# Shaping a minibinder for glycerol-3-phosphate dehydrogenase

A surface that mixes hydrophobic side chains with charged ones poses a double problem: a binder must cover the nonpolar parts without stranding charges away from water. The site considered here is such a surface, on glycerol-3-phosphate dehydrogenase (GpsA) from Methanothermobacter thermautotrophicus. We compare variants of a helical, 105-residue minibinder against it. All structures and effects on binding are computed by a prediction model, not measured.

Target sequence: MMVTVIGAGSFGTAIAQVLSWNAEMVRLMARRSEVVENINRTRENSAYHPGVKLRDNIEATLMDGSVLEESEYVFMAVPSGNLRSIVRSMNSSLEDKKIVSCIKGIEHPGLKTMSSVIREETGSRTVFSISGPNFADELIRGMTSGITVGASTRYAREIAGLLKSPRIILDHSENVEGVEFCGILKNVYAVAMGILDGQITGENHRHSLLTLCFREMNLILNEMGYGELHDRFCGFGDFLLTSTTDKSRNRTLGLMLGKKMRLSEDSTITIESLRSIRAIRELTEGLELPVLEMVYQTMQEPENVNLYIREFQERISRPEF

Starting binder: SEKEKIVEEFQKRMEEARKLLEEAAETGDREQAEELIEEAWEIAREARDYAEELGDPKLESRAWSMEEEIAYTHWEIAKEFGDKRQARKSWQIFYRAWSQIYKLE

Co-folded model of the target and the binder:
Amino acid sequence: MMVTVIGAGSFGTAIAQVLSWNAEMVRLMARRSEVVENINRTRENSAYHPGVKLRDNIEATLMDGSVLEESEYVFMAVPSGNLRSIVRSMNSSLEDKKIVSCIKGIEHPGLKTMSSVIREETGSRTVFSISGPNFADELIRGMTSGITVGASTRYAREIAGLLKSPRIILDHSENVEGVEFCGILKNVYAVAMGILDGQITGENHRHSLLTLCFREMNLILNEMGYGELHDRFCGFGDFLLTSTTDKSRNRTLGLMLGKKMRLSEDSTITIESLRSIRAIRELTEGLELPVLEMVYQTMQEPENVNLYIREFQERISRPEF
Amino acid sequence: SEKEKIVEEFQKRMEEARKLLEEAAETGDREQAEELIEEAWEIAREARDYAEELGDPKLESRAWSMEEEIAYTHWEIAKEFGDKRQARKSWQIFYRAWSQIYKLE
């Protein structure tokens, strides 16, 4: 079976490597010809994974819908903001494909999931998702990773076959959009934990706050109808990974904010985090979300982070019932 | 009523700005993208003027959200073409719009 991955960034290259163990050939689409040449000539994507050798059955190409004819499955790993235009440019080539979104973003404006964008542009009824605690540098090196497959059961089995390896652990939900939304939510709460970690000196306190962050994430999941996903790899697993490790860029952003550092004007992670938190606030209007509020206040006025954390702590310390 | 007519003018501008922004993101031609973005800015400003005339915080928030999206798209285009000066300007405009939405809520 031939499989295509659209998007040759950090995750797209990593998932192509995973798929290469089960597919006869993996076609990896990149925007830039130097990336295509780097992969095909040297078996590396040096811009994203320096020193990692890609398997010989991965073939890089430029973005071109005509090369999709032989592929049954297409994995989407482009930036969320580029998804609609890329899908639109290829839409007739994608209509009869089984499409798996790997994207942890939401489209602005309109606040649409990536699977929804793909369905709108292609009319395809076979659009799925994957998400989990999957740092791309660990995934590409074959280190153990958990992945949630968002698909109806029959397609979930096919996707599992493409991802199968002794180092890949799979779970499943039929809620395609729920799996995607978990990936969106965990990033905001990783920023929250970073902010709090910038001020916290005790492990009891840190782990109590991790619990409150996860509870708030679950309130949102429940409101959206995705509550069953809380204990999946895309839920708790990915939240825990991104909220507790130094490798998490969102947690690092939060840590800088908690230490009153200025927002970087050059940082993609900063601007995407600002966009994500506002999108989540819009989707959750009417809910009382004290963690989310603390993050939003801090991002607006980082110099006042001490005040916002204090107000947050006073709010959560009030008696129950 | 007069308020309903102003809301209709607001919605018309918001839809037109959204369409221009989509075209700017899709064109691939830097000069055309810049022209579309500039036009989108003019129309989004008109939408915000209508929202401010109504004094409705919800409409004002939506208007700032459109300006935020225009700034984000311009930031992406500037990054794509290596224009660090424009990327920096666009980021600052994005952050200002983002901040205004919070203040209205």

## Round 1: tryptophan 75 to phenylalanine

Trp75, on binder helix 3, rests against the target's Thr268 and Ile271. Its replacement by phenylalanine is predicted to strengthen binding greatly, and is carried forward. Phe75 keeps both contacts and adds target Asp266, so the smaller ring may fit this surface more closely.

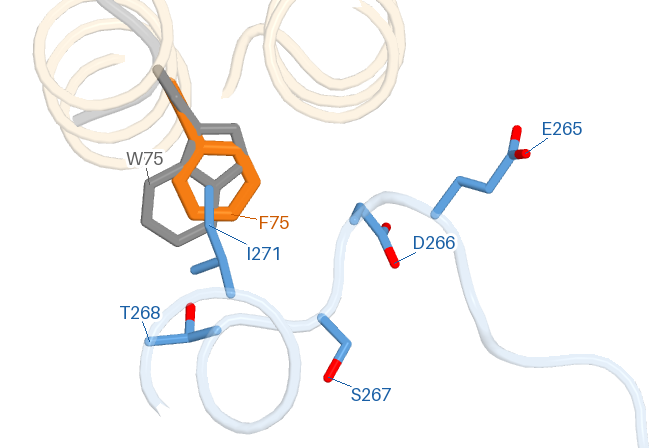
Tryptophan 75 (gray) to phenylalanine (orange), with target residues including Asp266, Thr268 and Ile271 in blue. These views use one predicted model apiece and draw its polar contacts as dashes; the text follows the consensus of the predictions, so the two can differ.

## Round 2: phenylalanine 75 to valine, tryptophan 91 to lysine

Binder Phe75 shares target Ile271 with Trp91 of binder helix 4, which also touches the target's Glu265 and Thr270. With valine and lysine in their places, the design is far inferior by the score to the best design so far. The model cannot place it confidently. Losing aromatic surface probably hurts, though the two replacements cannot be separated.

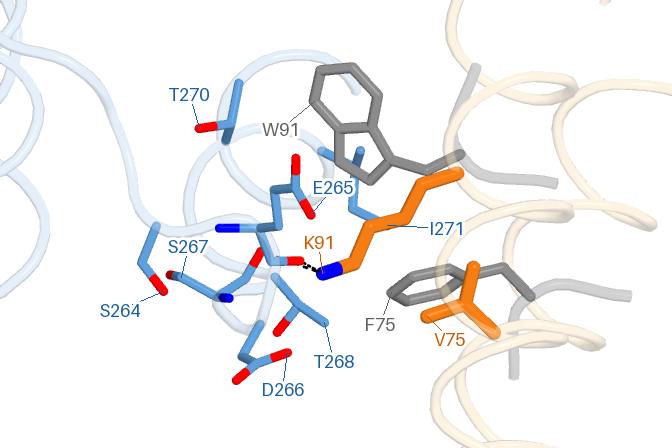
Phenylalanine 75 to valine and tryptophan 91 to lysine, with target Glu265, Thr268, Thr270 and Ile271.

## Round 3: glutamate 68 to aspartate

Glu68, on binder helix 3, forms a salt bridge with target Arg278. The aspartate variant is much less likely to bind, by the model, and yields no reliable complex. Aspartate keeps the charge but is one methylene shorter, suggesting that reach matters.

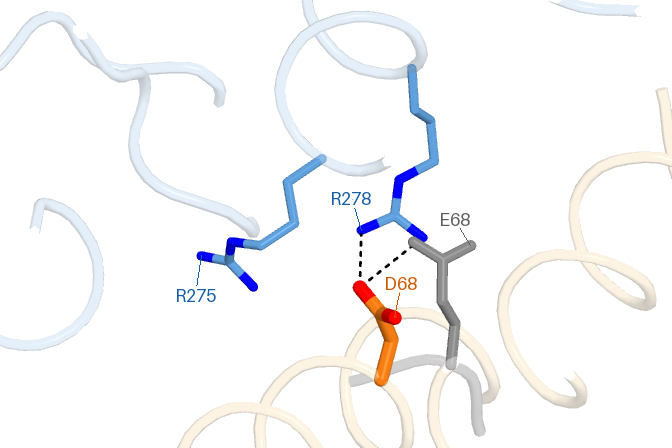
Glutamate 68 to aspartate, with target Arg275 and Arg278.

## Round 4: phenylalanine 75 to glycine

The binder's Phe75 covers target Asp266, Thr268 and Ile271. Glycine here is predicted to weaken binding sharply, leaving the binder's placement uncertain. Lost packing and a more flexible helix could both contribute.

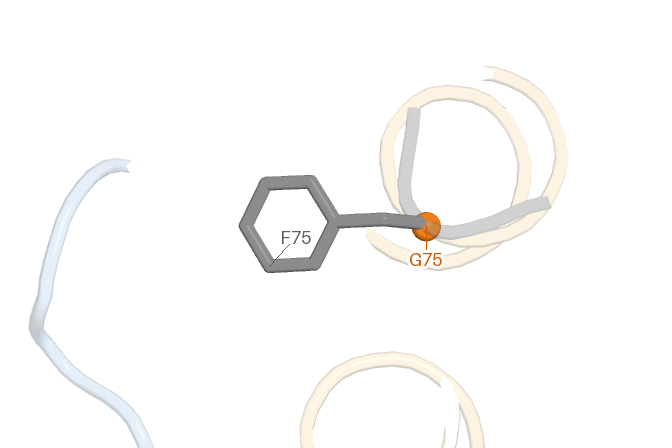
Phenylalanine 75 to glycine, with the previous binder superimposed on the new pose.

## Round 5: tryptophan 91 to histidine, glutamine 92 to asparagine

On binder helix 4, Trp91 lies against target Glu265, Thr270 and Ile271, while Gln92 hydrogen-bonds to Glu265. The histidine and asparagine pair is inferior by the score. His91 bonds to the Glu265 backbone and touches the adjoining loop but loses Thr270, and Asn92 only grazes Glu265. Either smaller side chain could be responsible.

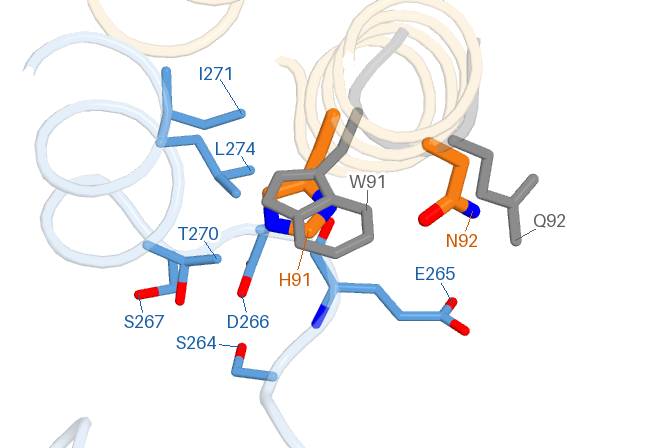
Tryptophan 91 to histidine and glutamine 92 to asparagine, with target Glu265, Asp266, Ser267, Thr270 and Ile271.

## Round 6: arginine 88 to lysine, glutamine 92 to histidine

Arg88 and Gln92 of binder helix 4 engage target Glu265 through a salt bridge and a hydrogen bond, respectively. Lysine and histidine leave predicted binding about the same and are not kept. Both interactions survive, which probably explains the tolerance.

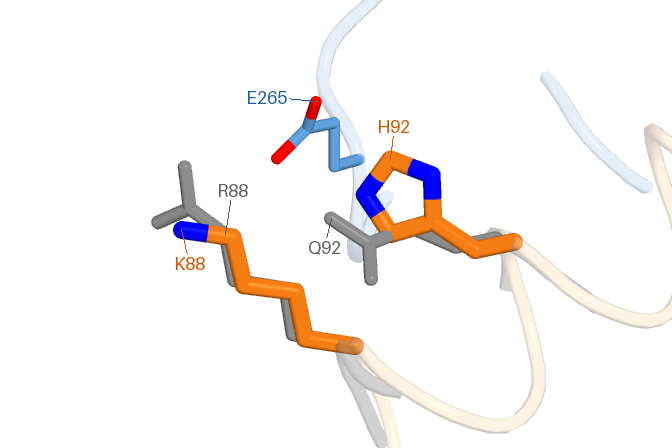
Arginine 88 to lysine and glutamine 92 to histidine, with target Glu265.

## Round 7: serine 61 to arginine, glutamine 92 to arginine

Ser61, on binder helix 3, has no consistent target partner, whereas binder Gln92 hydrogen-bonds to target Glu265. With arginine at both, the design is superior by the score and becomes the best design so far. Arg92 forms a salt bridge with Glu265, and binder Arg88 switches to target Asp266. Arg61 still lacks a partner. Charge pairing with the acidic loop is a plausible reason, although neither replacement is tested alone.

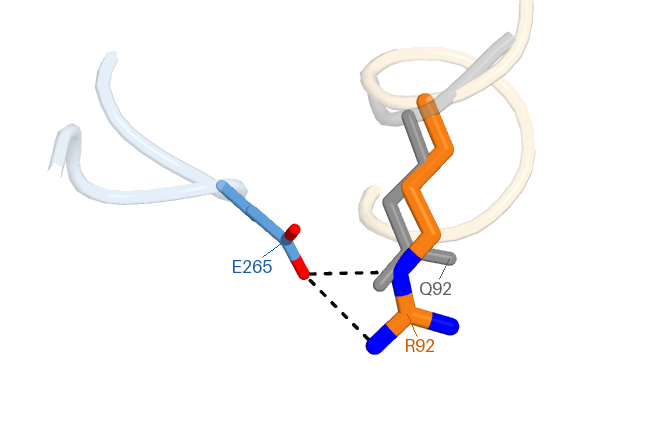
Glutamine 92 to arginine, with target Glu265.

## Round 8: glutamate 80 to tyrosine

Glu80, on binder helix 3, pairs with target Arg31. Tyrosine is predicted to weaken binding slightly. It finds no lasting contact, so the small cost may reflect the lost salt bridge.

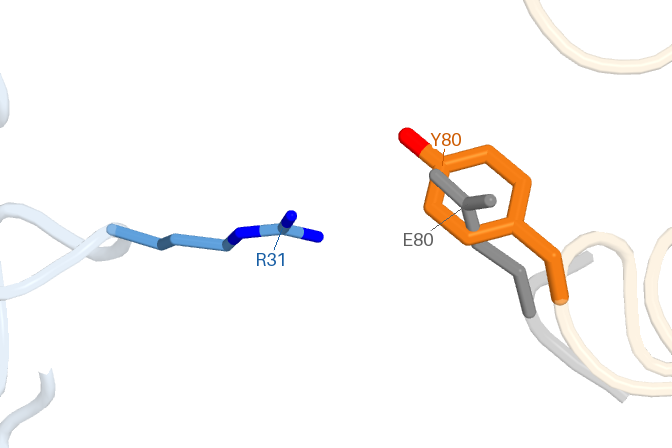
Glutamate 80 to tyrosine, with target Arg31.

## Round 9: serine 65 to glutamine

Ser65, on binder helix 3, makes no persistent contact with the target. By the model, the glutamine variant is about as likely to bind, and serine stays. Gln65 merely brushes target Glu282, apparently too little to matter.

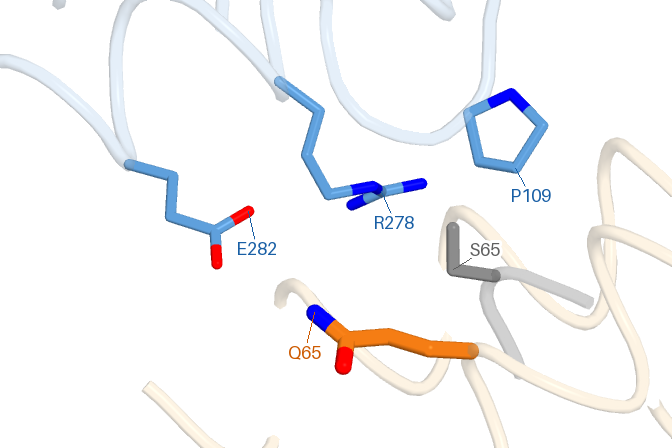
Serine 65 to glutamine, with target Pro109, Arg278 and Glu282.

## Round 10: serine 65 to tryptophan

The same unengaged serine now becomes tryptophan. This replacement is predicted to strengthen binding and joins the best design so far. Trp65 lies against the target's Pro109, Leu111, Arg278, Ala279 and Glu282. Its broad ring probably buries surface between loop and helix that serine and glutamine leave open.

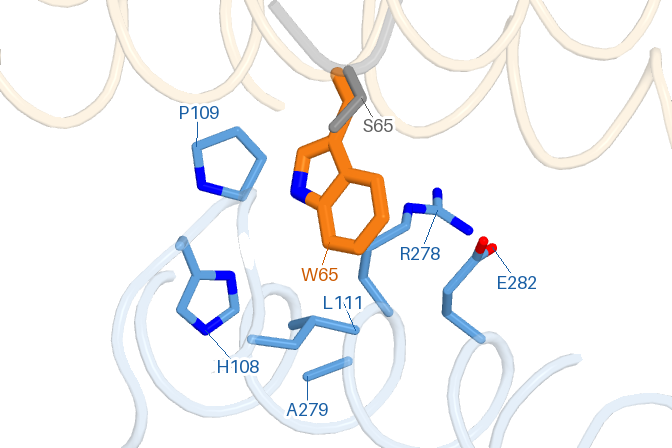
Serine 65 to tryptophan, with target Pro109, Leu111, Arg278, Ala279 and Glu282.

## Round 11: isoleucine 101 to tyrosine

Ile101, on binder helix 4, leans on target Arg278. Tyrosine is roughly equivalent by the score and is not adopted. It keeps that contact and hydrogen-bonds to target Glu282, but shifts elsewhere, including loss of the bridge from binder Glu105 to Arg278, may offset this.

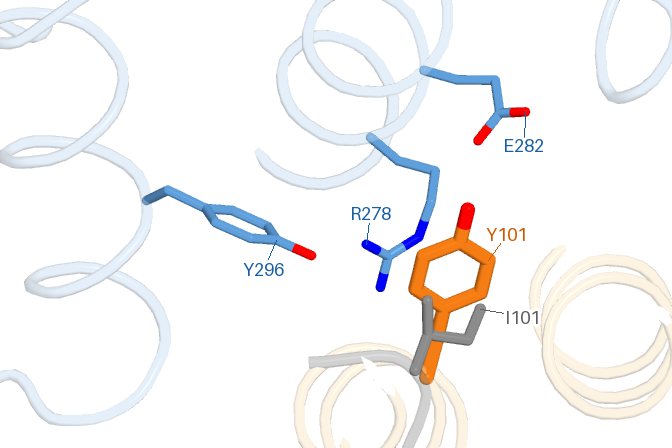
Isoleucine 101 to tyrosine, with target Arg278, Glu282 and Tyr296.

## Round 12: glutamate 68 to methionine

Binder Glu68 still pairs with target Arg278. Methionine makes the design far less likely to bind, by the model, and no dependable arrangement emerges. Methionine offers length without charge and aspartate charge without length, so this position appears to need both.

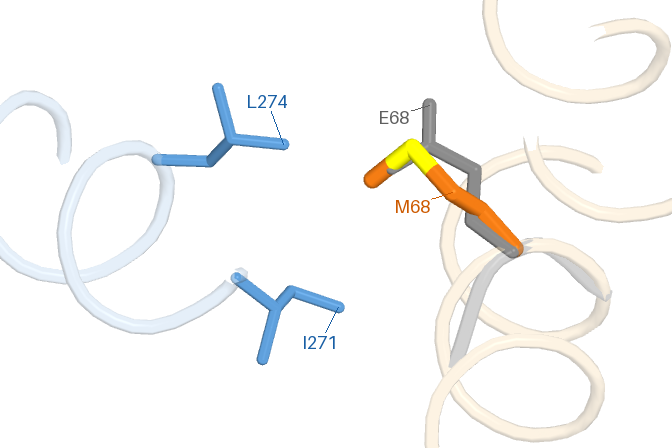
Glutamate 68 to methionine, with the previous binder superimposed on the new pose and target Ile271 and Leu274 shown.

## Round 13: glutamate 26 to tyrosine, arginine 92 to tyrosine

Glu26, on binder helix 1, touches target Ser85, and binder Arg92 bridges to target Glu265. Tyrosine at both is far inferior by the score. Tyr26 meets target Ser89 instead, Tyr92 trades the salt bridge for a hydrogen bond, and binder Trp65 loses much of its packing. The binder may have shifted, but neither replacement can be blamed alone.

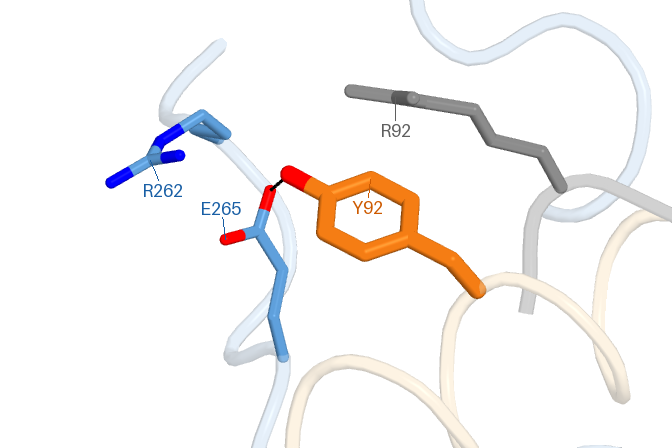
Arginine 92 to tyrosine, with target Arg262 and Glu265.

## Round 14: tyrosine 72 to isoleucine

Tyr72, on binder helix 3, spans the target's Ile271, Glu272 and Arg275. Isoleucine is predicted to weaken binding. Ile72 misses Glu272, and binder Trp65 parts from target Leu111 and Arg278. The shorter, branched side chain may seat the helix less well.

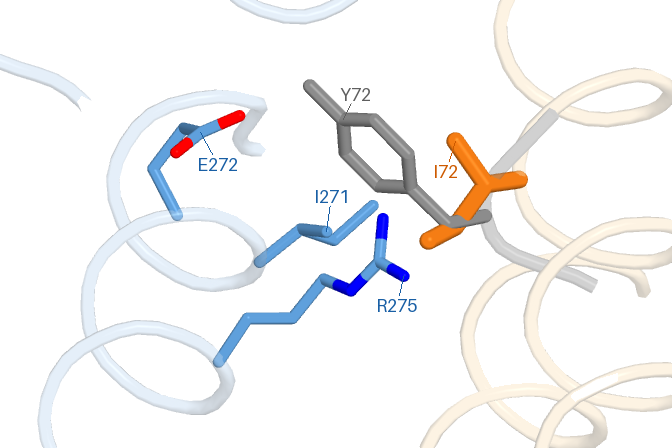
Tyrosine 72 to isoleucine, with target Ile271, Glu272 and Arg275.

## The resulting design

The best design overall comes from round 10 and carries Arg61, Trp65, Phe75 and Arg92. By the model, it is far more likely to bind than the start.

Final binder: SEKEKIVEEFQKRMEEARKLLEEAAETGDREQAEELIEEAWEIAREARDYAEELGDPKLERRAWWMEEEIAYTHFEIAKEFGDKRQARKSWRIFYRAWSQIYKLE

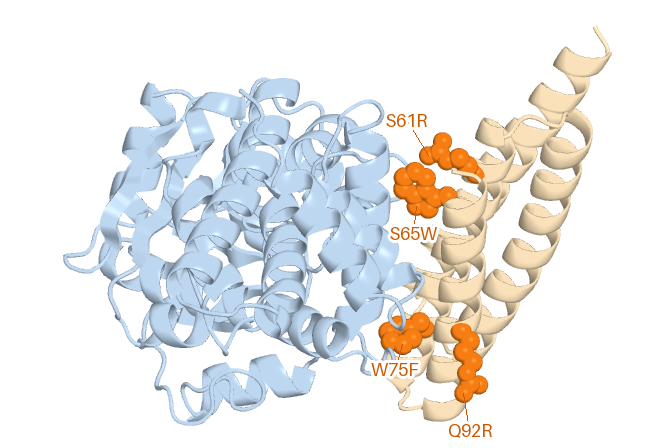
The final complex, with the target pale blue, the binder pale orange and side chains that differ from the start as orange spheres.

## What this target wants from a binder

The predictions favor aromatic packing from binder helices 3 and 4: phenylalanine at 75, tyrosine at 72 and probably tryptophan at 91 around target Ile271, plus tryptophan at 65 beside target Pro109 and Leu111. Binder Phe94, Tyr95, Trp98 and Tyr102 cover the target patch around Leu274 and Gln300, though they are never varied.

They also favor complementary charges: glutamate at binder position 68 for target Arg278 and, less certainly, arginine at 92 for target Glu265. They argue against shortening or neutralizing Glu68, and against exchanging the rings around Ile271 for small or nonaromatic side chains.